# Shaping a minibinder against a LysR-family protein

Our target is a helix-turn-helix regulatory protein of the LysR family from Cupriavidus, possibly just one domain of it.

Target sequence: MDQLAAMQIFTNIVDRGGCVRASEALGIPKSVIFRSIILLESQLGARLICRTTRNVRLTEEGAYYYGMCKRILSAIAEADLSEGQNQA

The site is mostly helical, with greasy and aromatic side chains among polar and charged ones. We approach it with two helices of an 85-residue minibinder.

Starting design: MDRRIRAILREFRRWLRQRRRRRRRSRGRDSRKPIRIQARIARALAARVLASIAENGSPRSREEAEREAEELIEEIEELIRELED

Modelled complex:
């Protein structure tokens, strides 16, 4: 799984308040979004989103990951103004 | 090396210095656990983000970013080992 895609998926879930809205915003099926978050948490060895509530809530680790992602994605977006990961 | 890559690396290094200071003020192993988890996240992000950026840059810029990322990752790994868990 592309790590940049995982970061984008996670931040959109948080920003938009759920997987359904993130799916609509990104054009990515909900099943892919669910699997991406499960894999991300496994790779990091940390729970990022609380699973015990109906609403999206971040763990302490999730809040840290979110903040770092927003800063990093902003820097990458400036570098990728031409829109292509394969452009190089 | 791209100025944006350097800025990203400085954010990670600033974070690392702050966590080392907080570690010294911590008293129990439970207070170190969140720092250790954050360090593992920072390591994973540094490695993958710099690789993604390097693919869009010149070969020279990529080599410099990779070298600095390796040094940063080693410092983060050392912090993880110091946290014992």
């Amino acid at each position: 799984m592309d790590q940049l895609a995982a970061m984008q998926i996670f931040t959109n879930i948080v920003d938009r308040g759920g997987c359904v809205r993130a799916s609509e915003a990104l054009g990515i099926p909900k099943s892919v979004i669910f699997r991406s978050i499960i894999l991300l948490e496994s790779q990091l060895g940390a729970r990022l989103i609380c699973r015990t509530t109906r609403n999206v809530r971040l763990t302490e680790e999730g809040a840290y990951y979110y903040g770092m992602c927003k800063r990093i994605l902003s820097a990458i977006a400036e570098a990728d103004l031409s829109e292509g990961q394969n452009q190089a | 090396m791209d100025r944006r890559i350097r800025a990203i690396l400085r954010e990670f290094r600033r974070w690392l210095r702050q966590r080392r200071r907080r570690r010294r003020r911590s008293r129990g192993r439970d207070s170190r656990k969140p720092i250790r988890i954050q360090a593992r996240i920072a390591r994973a992000l540094a490695a993958r983000v710099l690789a993604s950026i390097a693919e869009n840059g010149s070969p020279r810029s990529r080599e410099e970013a990779e070298r600095e990322a390796e040094e940063l990752i080693e410092e983060i790994e050392e912090l993880i080992r110091e946290l014992e868990d």

Every structure and every shift in binding here comes from computation, not experiment. Each mutant is built on the running best and compared with it.

## Along the two binding helices

We begin in the binder's second helix with A42K/E55M. A42 grazes the target's Y64, and E55 has no steady partner. This form is predicted to grip the target less tightly. It has no reliable pose, so contacts cannot tell us why.

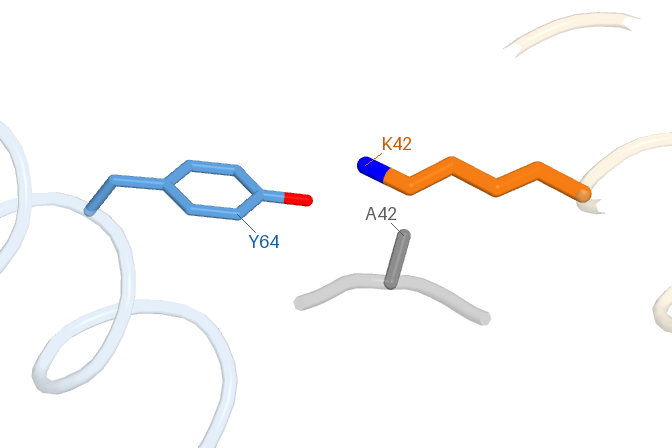
A42K overlaid on the earlier pose near target Y64, with the old side chain gray, the new one orange and target residues blue. The close-ups each come from a single predicted structure, whose polar contacts are dashed; the text goes by what most predictions agree on, which may be fewer bonds.

R4Y/R48L changes both helices. R4, in the first, brushes target A79, while R48, in the second, rests on target Q3. The variant is expected to be a weaker binder than the running best. Its placement is uncertain, and either lost arginine might matter.

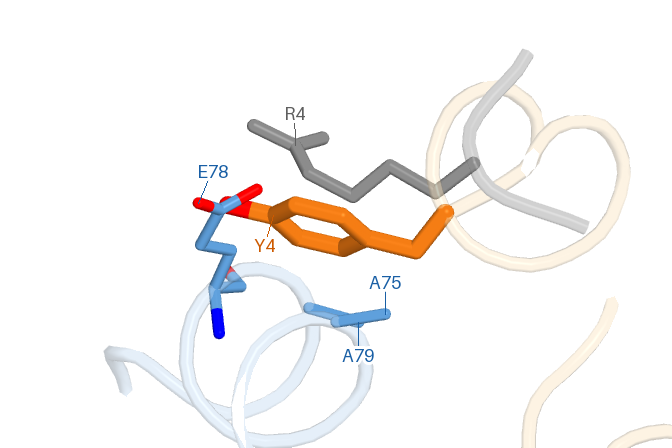
R4Y overlaid on the earlier pose, with target A75, E78 and A79.

E11D/I37V shortens two side chains. E11, in the first helix, forms a salt bridge with target R71, and I37, in the second, lies against target E61. Predicted binding decreases. Shorter reach could be the reason, but there is no trustworthy pose to check.

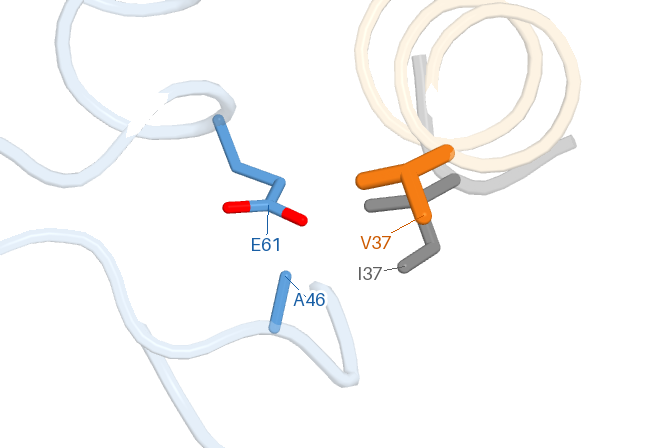
I37V beside target A46 and E61.

In F12M/R48Y, we replace the first-helix ring that sits on target M68 and I72, along with the arginine on target Q3. The modelled grip is about as tight as before. The pose shifts: methionine only skims target I72, while tyrosine meets target Q3 and L4. Gains and losses may cancel, and we keep the starting design.

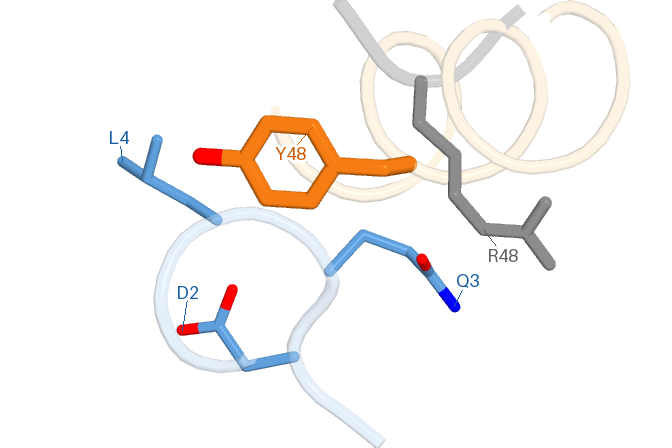
R48Y with target D2, Q3 and L4.

## The second helix and the target's E60 and L44

I37R/R40K/V49I alters the isoleucine on target E61 and two light contacts, R40 with target L44 and V49 with target M7 and I72. This variant is a stronger predicted binder and becomes the running best. R37 forms a salt bridge with target E60, K40 has no steady partner, and I49 grazes target M7. A positive charge plausibly suits this acidic patch, though the three changes share the credit.

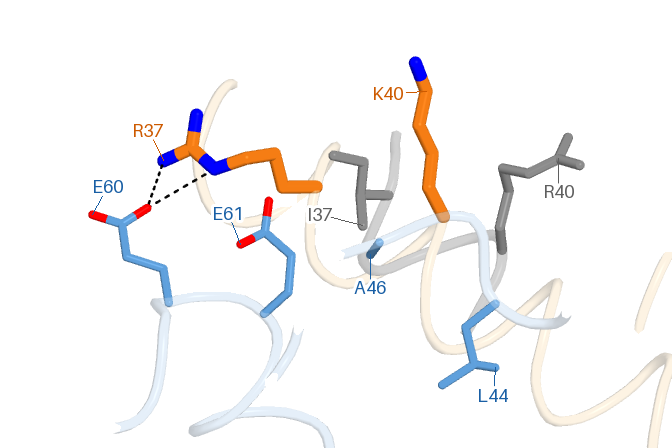
I37R/R40K among target L44, A46, E60 and E61.

Next is A44R, at a binder alanine that now rests on the target's L44. Computed binding increases, and we carry the change forward. Arginine still lies against that leucine and adds a hydrogen bond to its backbone. The likely advantage is that one long side chain offers both a nonpolar stem and a polar tip.

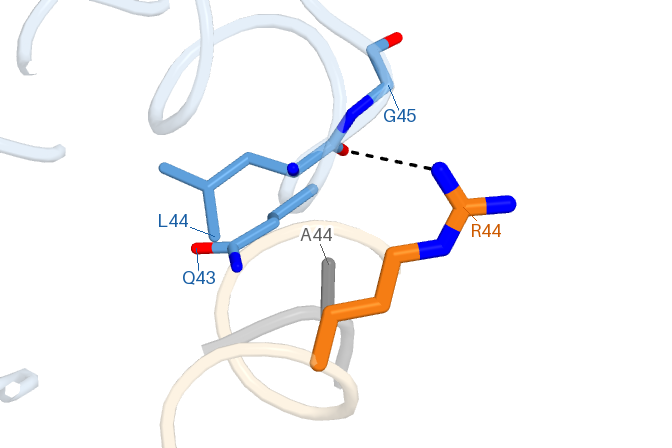
A44R beside target Q43, L44 and G45.

## The central surface around Y64 and I72

Q38M/I41A takes us to the middle of the site. Binder Q38 contacts target Y64, and binder I41 spans target L44, A46, E61 and Y64. This form is predicted to grip far less tightly, with no dependable pose. Alanine probably cannot fill isoleucine's space, but the methionine may contribute too.

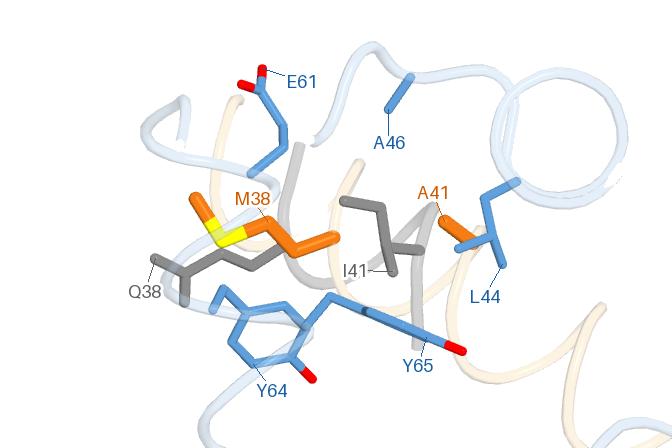
Q38M/I41A overlaid on the earlier pose, with target L44, A46, E61, Y64 and Y65.

E11L/R48L swaps two charges for leucines. At this point E11 leans on target R71 and A75, without a salt bridge, and R48 on target Q3 and Q43. The variant is modelled as a stronger binder, and both changes stay. L11 covers target M68, R71 and I72, while L48 keeps the same partners as the arginine. Leucine at 11 probably suits that greasy surface, although neither change is tested alone.

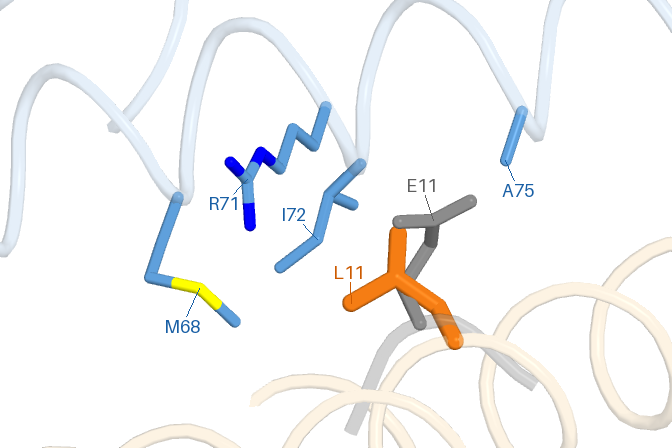
E11L against target M68, R71, I72 and A75.

## The flanking charges and the surface between

R4M changes a binder arginine that now lies on target I76 and forms a salt bridge with target D80. Predicted binding falls sharply, and the pose becomes uncertain. Methionine is long and flexible too, so the missing charge is our likeliest explanation.

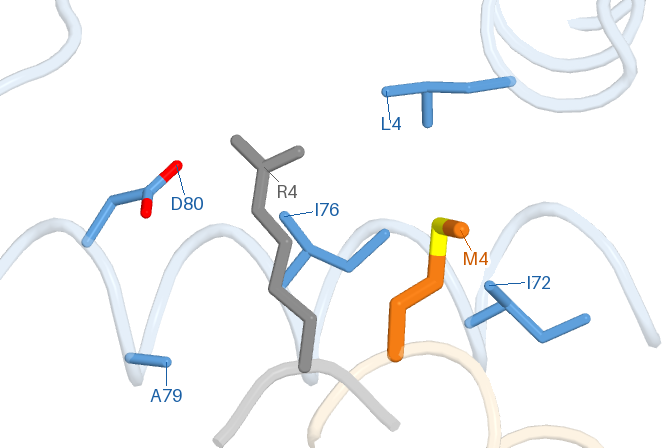
R4M with target L4, I72, I76, A79 and D80.

With R37Y/A42L, we replace the arginine bridging target E60 and E61 and the alanine against target Y64. The computed grip is much looser. No convincing pose emerges; lost charge pairing, crowding at the target's tyrosine, or both could be responsible.

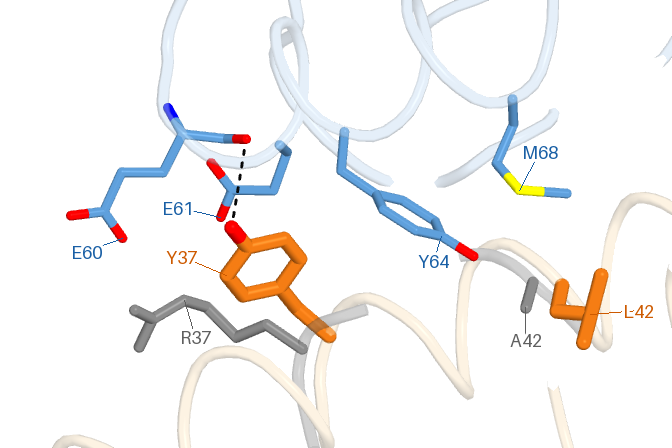
R37Y/A42L near target E60, E61, Y64 and M68.

R4Q/A42V/L45M involves the arginine paired with target D80, the alanine on target Y64, and a second-helix leucine touching target M7, Y65 and I72. We get a weaker predicted binder. Glutamine keeps target I76 but loses the salt bridge, valine only brushes target Y64 and M68, and methionine settles on target Y65 and M68. The lost charge is a suspect, though the other changes cloud the picture.

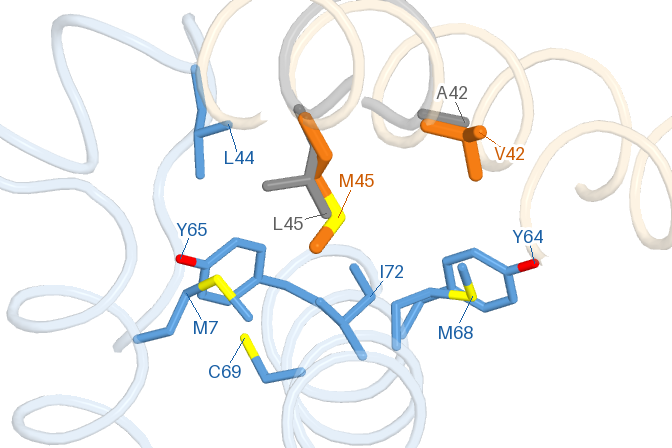
A42V/L45M among target M7, L44, Y64, Y65, M68, C69 and I72.

R4W/I49F puts rings in place of that same arginine and the isoleucine lying on target Q3, L4 and M7. Modelled binding drops steeply. Tryptophan touches target I76 with no bridge to D80, and phenylalanine trades target L4 for I72. Binder F12 and L45 both lose target I72, suggesting that the added bulk also disturbs nearby packing.

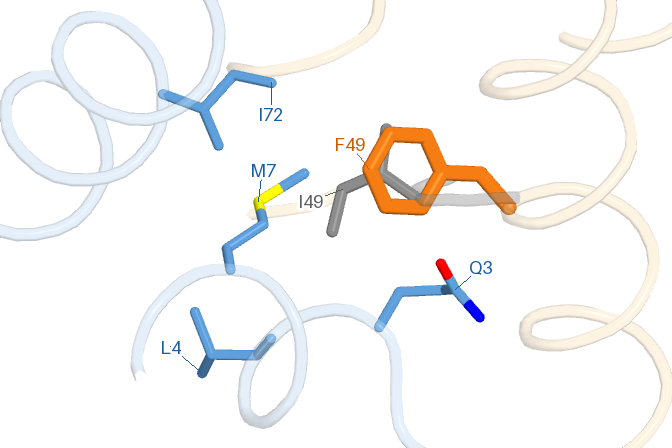
I49F with target Q3, L4, M7 and I72.

Now consider R19L/L45S. R19, in the first helix, has no steady contact, while L45 sits on target M7, Y65 and I72. This form is predicted to grip more tightly, and it becomes the running best. L19 grazes target Y64, and S45 touches its surroundings only lightly. Binder W15 moves from target Y64 to M68 and R71, and binder R3 gains a hydrogen bond to the backbone of target S82. Perhaps the helices settle differently, but the contacts offer no clear explanation.

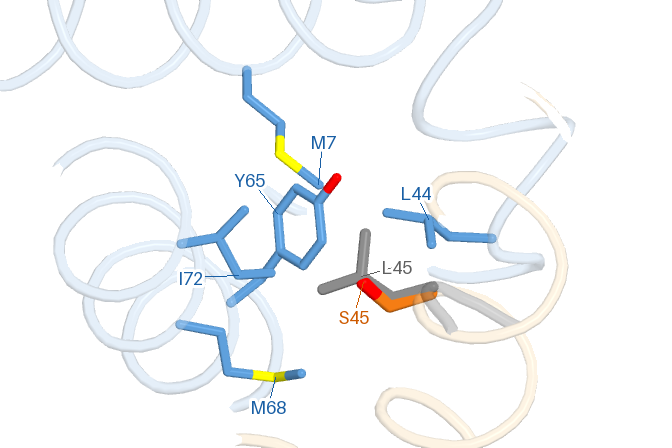
L45S among target M7, L44, Y65, M68 and I72.

R4Y, on its own this time, replaces the arginine on target I76 and D80. The variant is expected to bind more weakly than the running best. Tyrosine lies against target I76, A79 and D80 and even hydrogen-bonds to the aspartate, while binder R3 loses target S82 and E83. A neutral hydrogen bond seems a poor substitute for the charge pair.

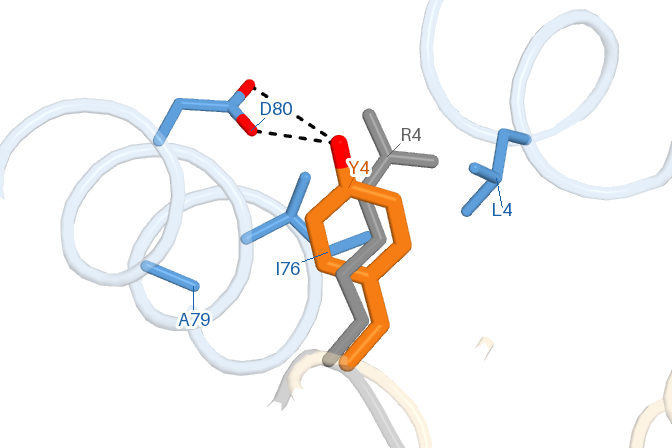
R4Y beside target L4, I76, A79 and D80.

W15F/K40R/S45F changes the tryptophan on target M68, R71 and I72, a lysine with no steady partner, and the lightly touching serine. Predicted binding is essentially unchanged, so the running best stands. F15 keeps the same partners, R40 finds none, and F45 nestles against target M7, Y65, M68, C69 and I72. Losses at binder R3, F12 and I41 may offset that extra packing.

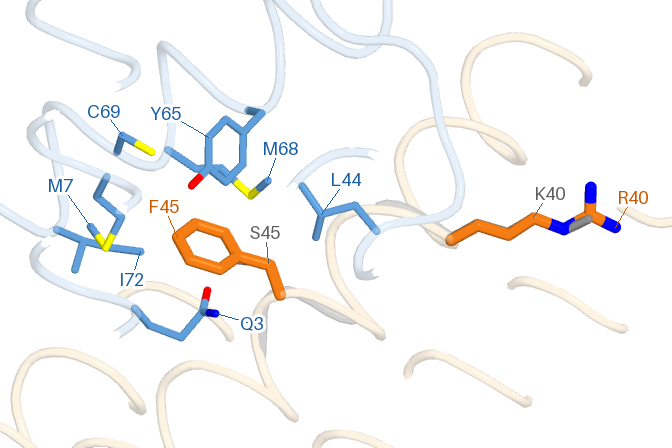
K40R/S45F with target Q3, M7, L44, Y65, M68, C69 and I72.

R4L/I41V replaces the partner of target D80 and trims the isoleucine on target E61, Y64 and Y65. The modelled grip is far weaker, and we have no reliable pose. That fits earlier losses involving both positions, without separating their effects.

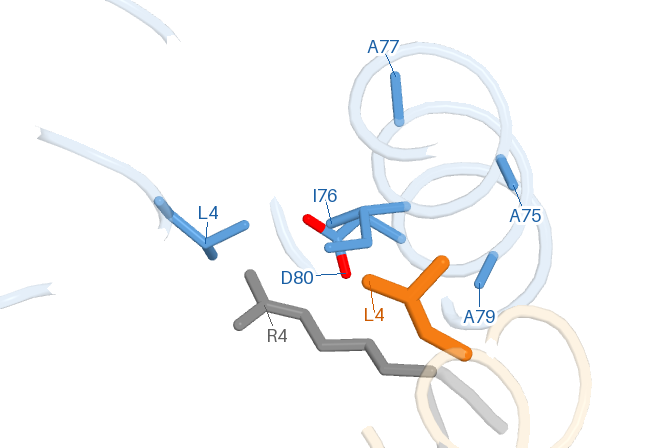
R4L overlaid on the earlier pose, with target L4, A75, I76, A77, A79 and D80.

Q38L/R44V changes the glutamine on target Y64 and the arginine that hydrogen-bonds to the backbone of target L44. This variant is a much weaker predicted binder. Leucine touches target E61 and Y64, and valine still meets target L44, but its side chain cannot make the hydrogen bond. Binder R37 also loses its bridge to target E60, and binder R3 its hold on target S82 and E83. These polar losses probably outweigh the new packing.

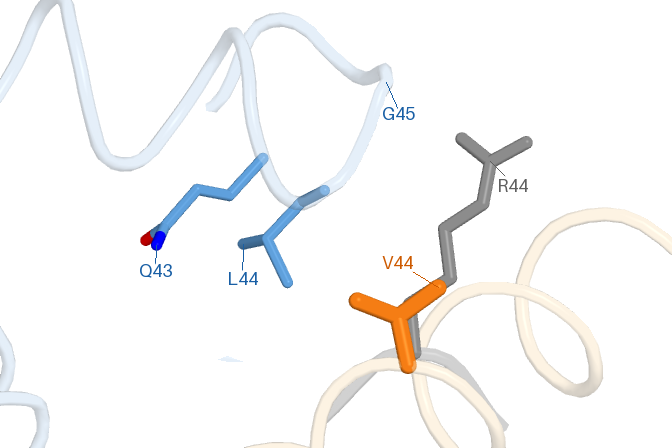
R44V beside target Q43, L44 and G45.

## The interface as a whole

The best design overall carries E11L/R19L/I37R/R40K/A44R/L45S/R48L/V49I. It is predicted to bind far better than the start, with a confidently modelled interface.

Final design: MDRRIRAILRLFRRWLRQLRRRRRRSRGRDSRKPIRRQAKIARRSAALILASIAENGSPRSREEAEREAEELIEEIEELIRELED

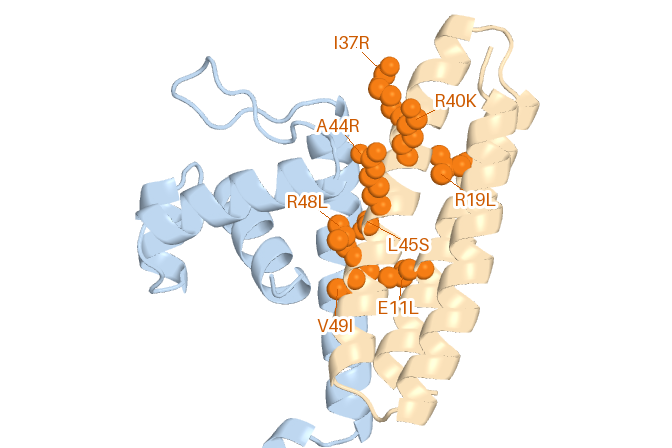
The final complex, with the target pale blue, the binder pale orange and side chains that differ from the start as orange spheres.

So what does this target want? The predictions favor a nonpolar center bordered by arginines. The clearest evidence is for binder R4, paired with target D80, and binder R44, reaching the backbone of target L44, since both positions are tested by single changes. Binder R37, facing target E60 and E61, fits the same pattern, though it only ever changes in company.

In the center, the favored design lays I8, L11, F12 and W15 over target I72 and its neighbors, with I41 against target E61, Y64 and Y65 and Q38 beside that Y64. Binder L48 and I49 meet the target around Q3. Position 45 appears flexible, accommodating serine or phenylalanine in the combinations tried.

The predictions argue against neutral replacements for binder R4 and, less directly, against shrinking I41, enlarging A42 or giving up R37 or R44. They also warn us that a side chain can touch more of the target without improving computed binding.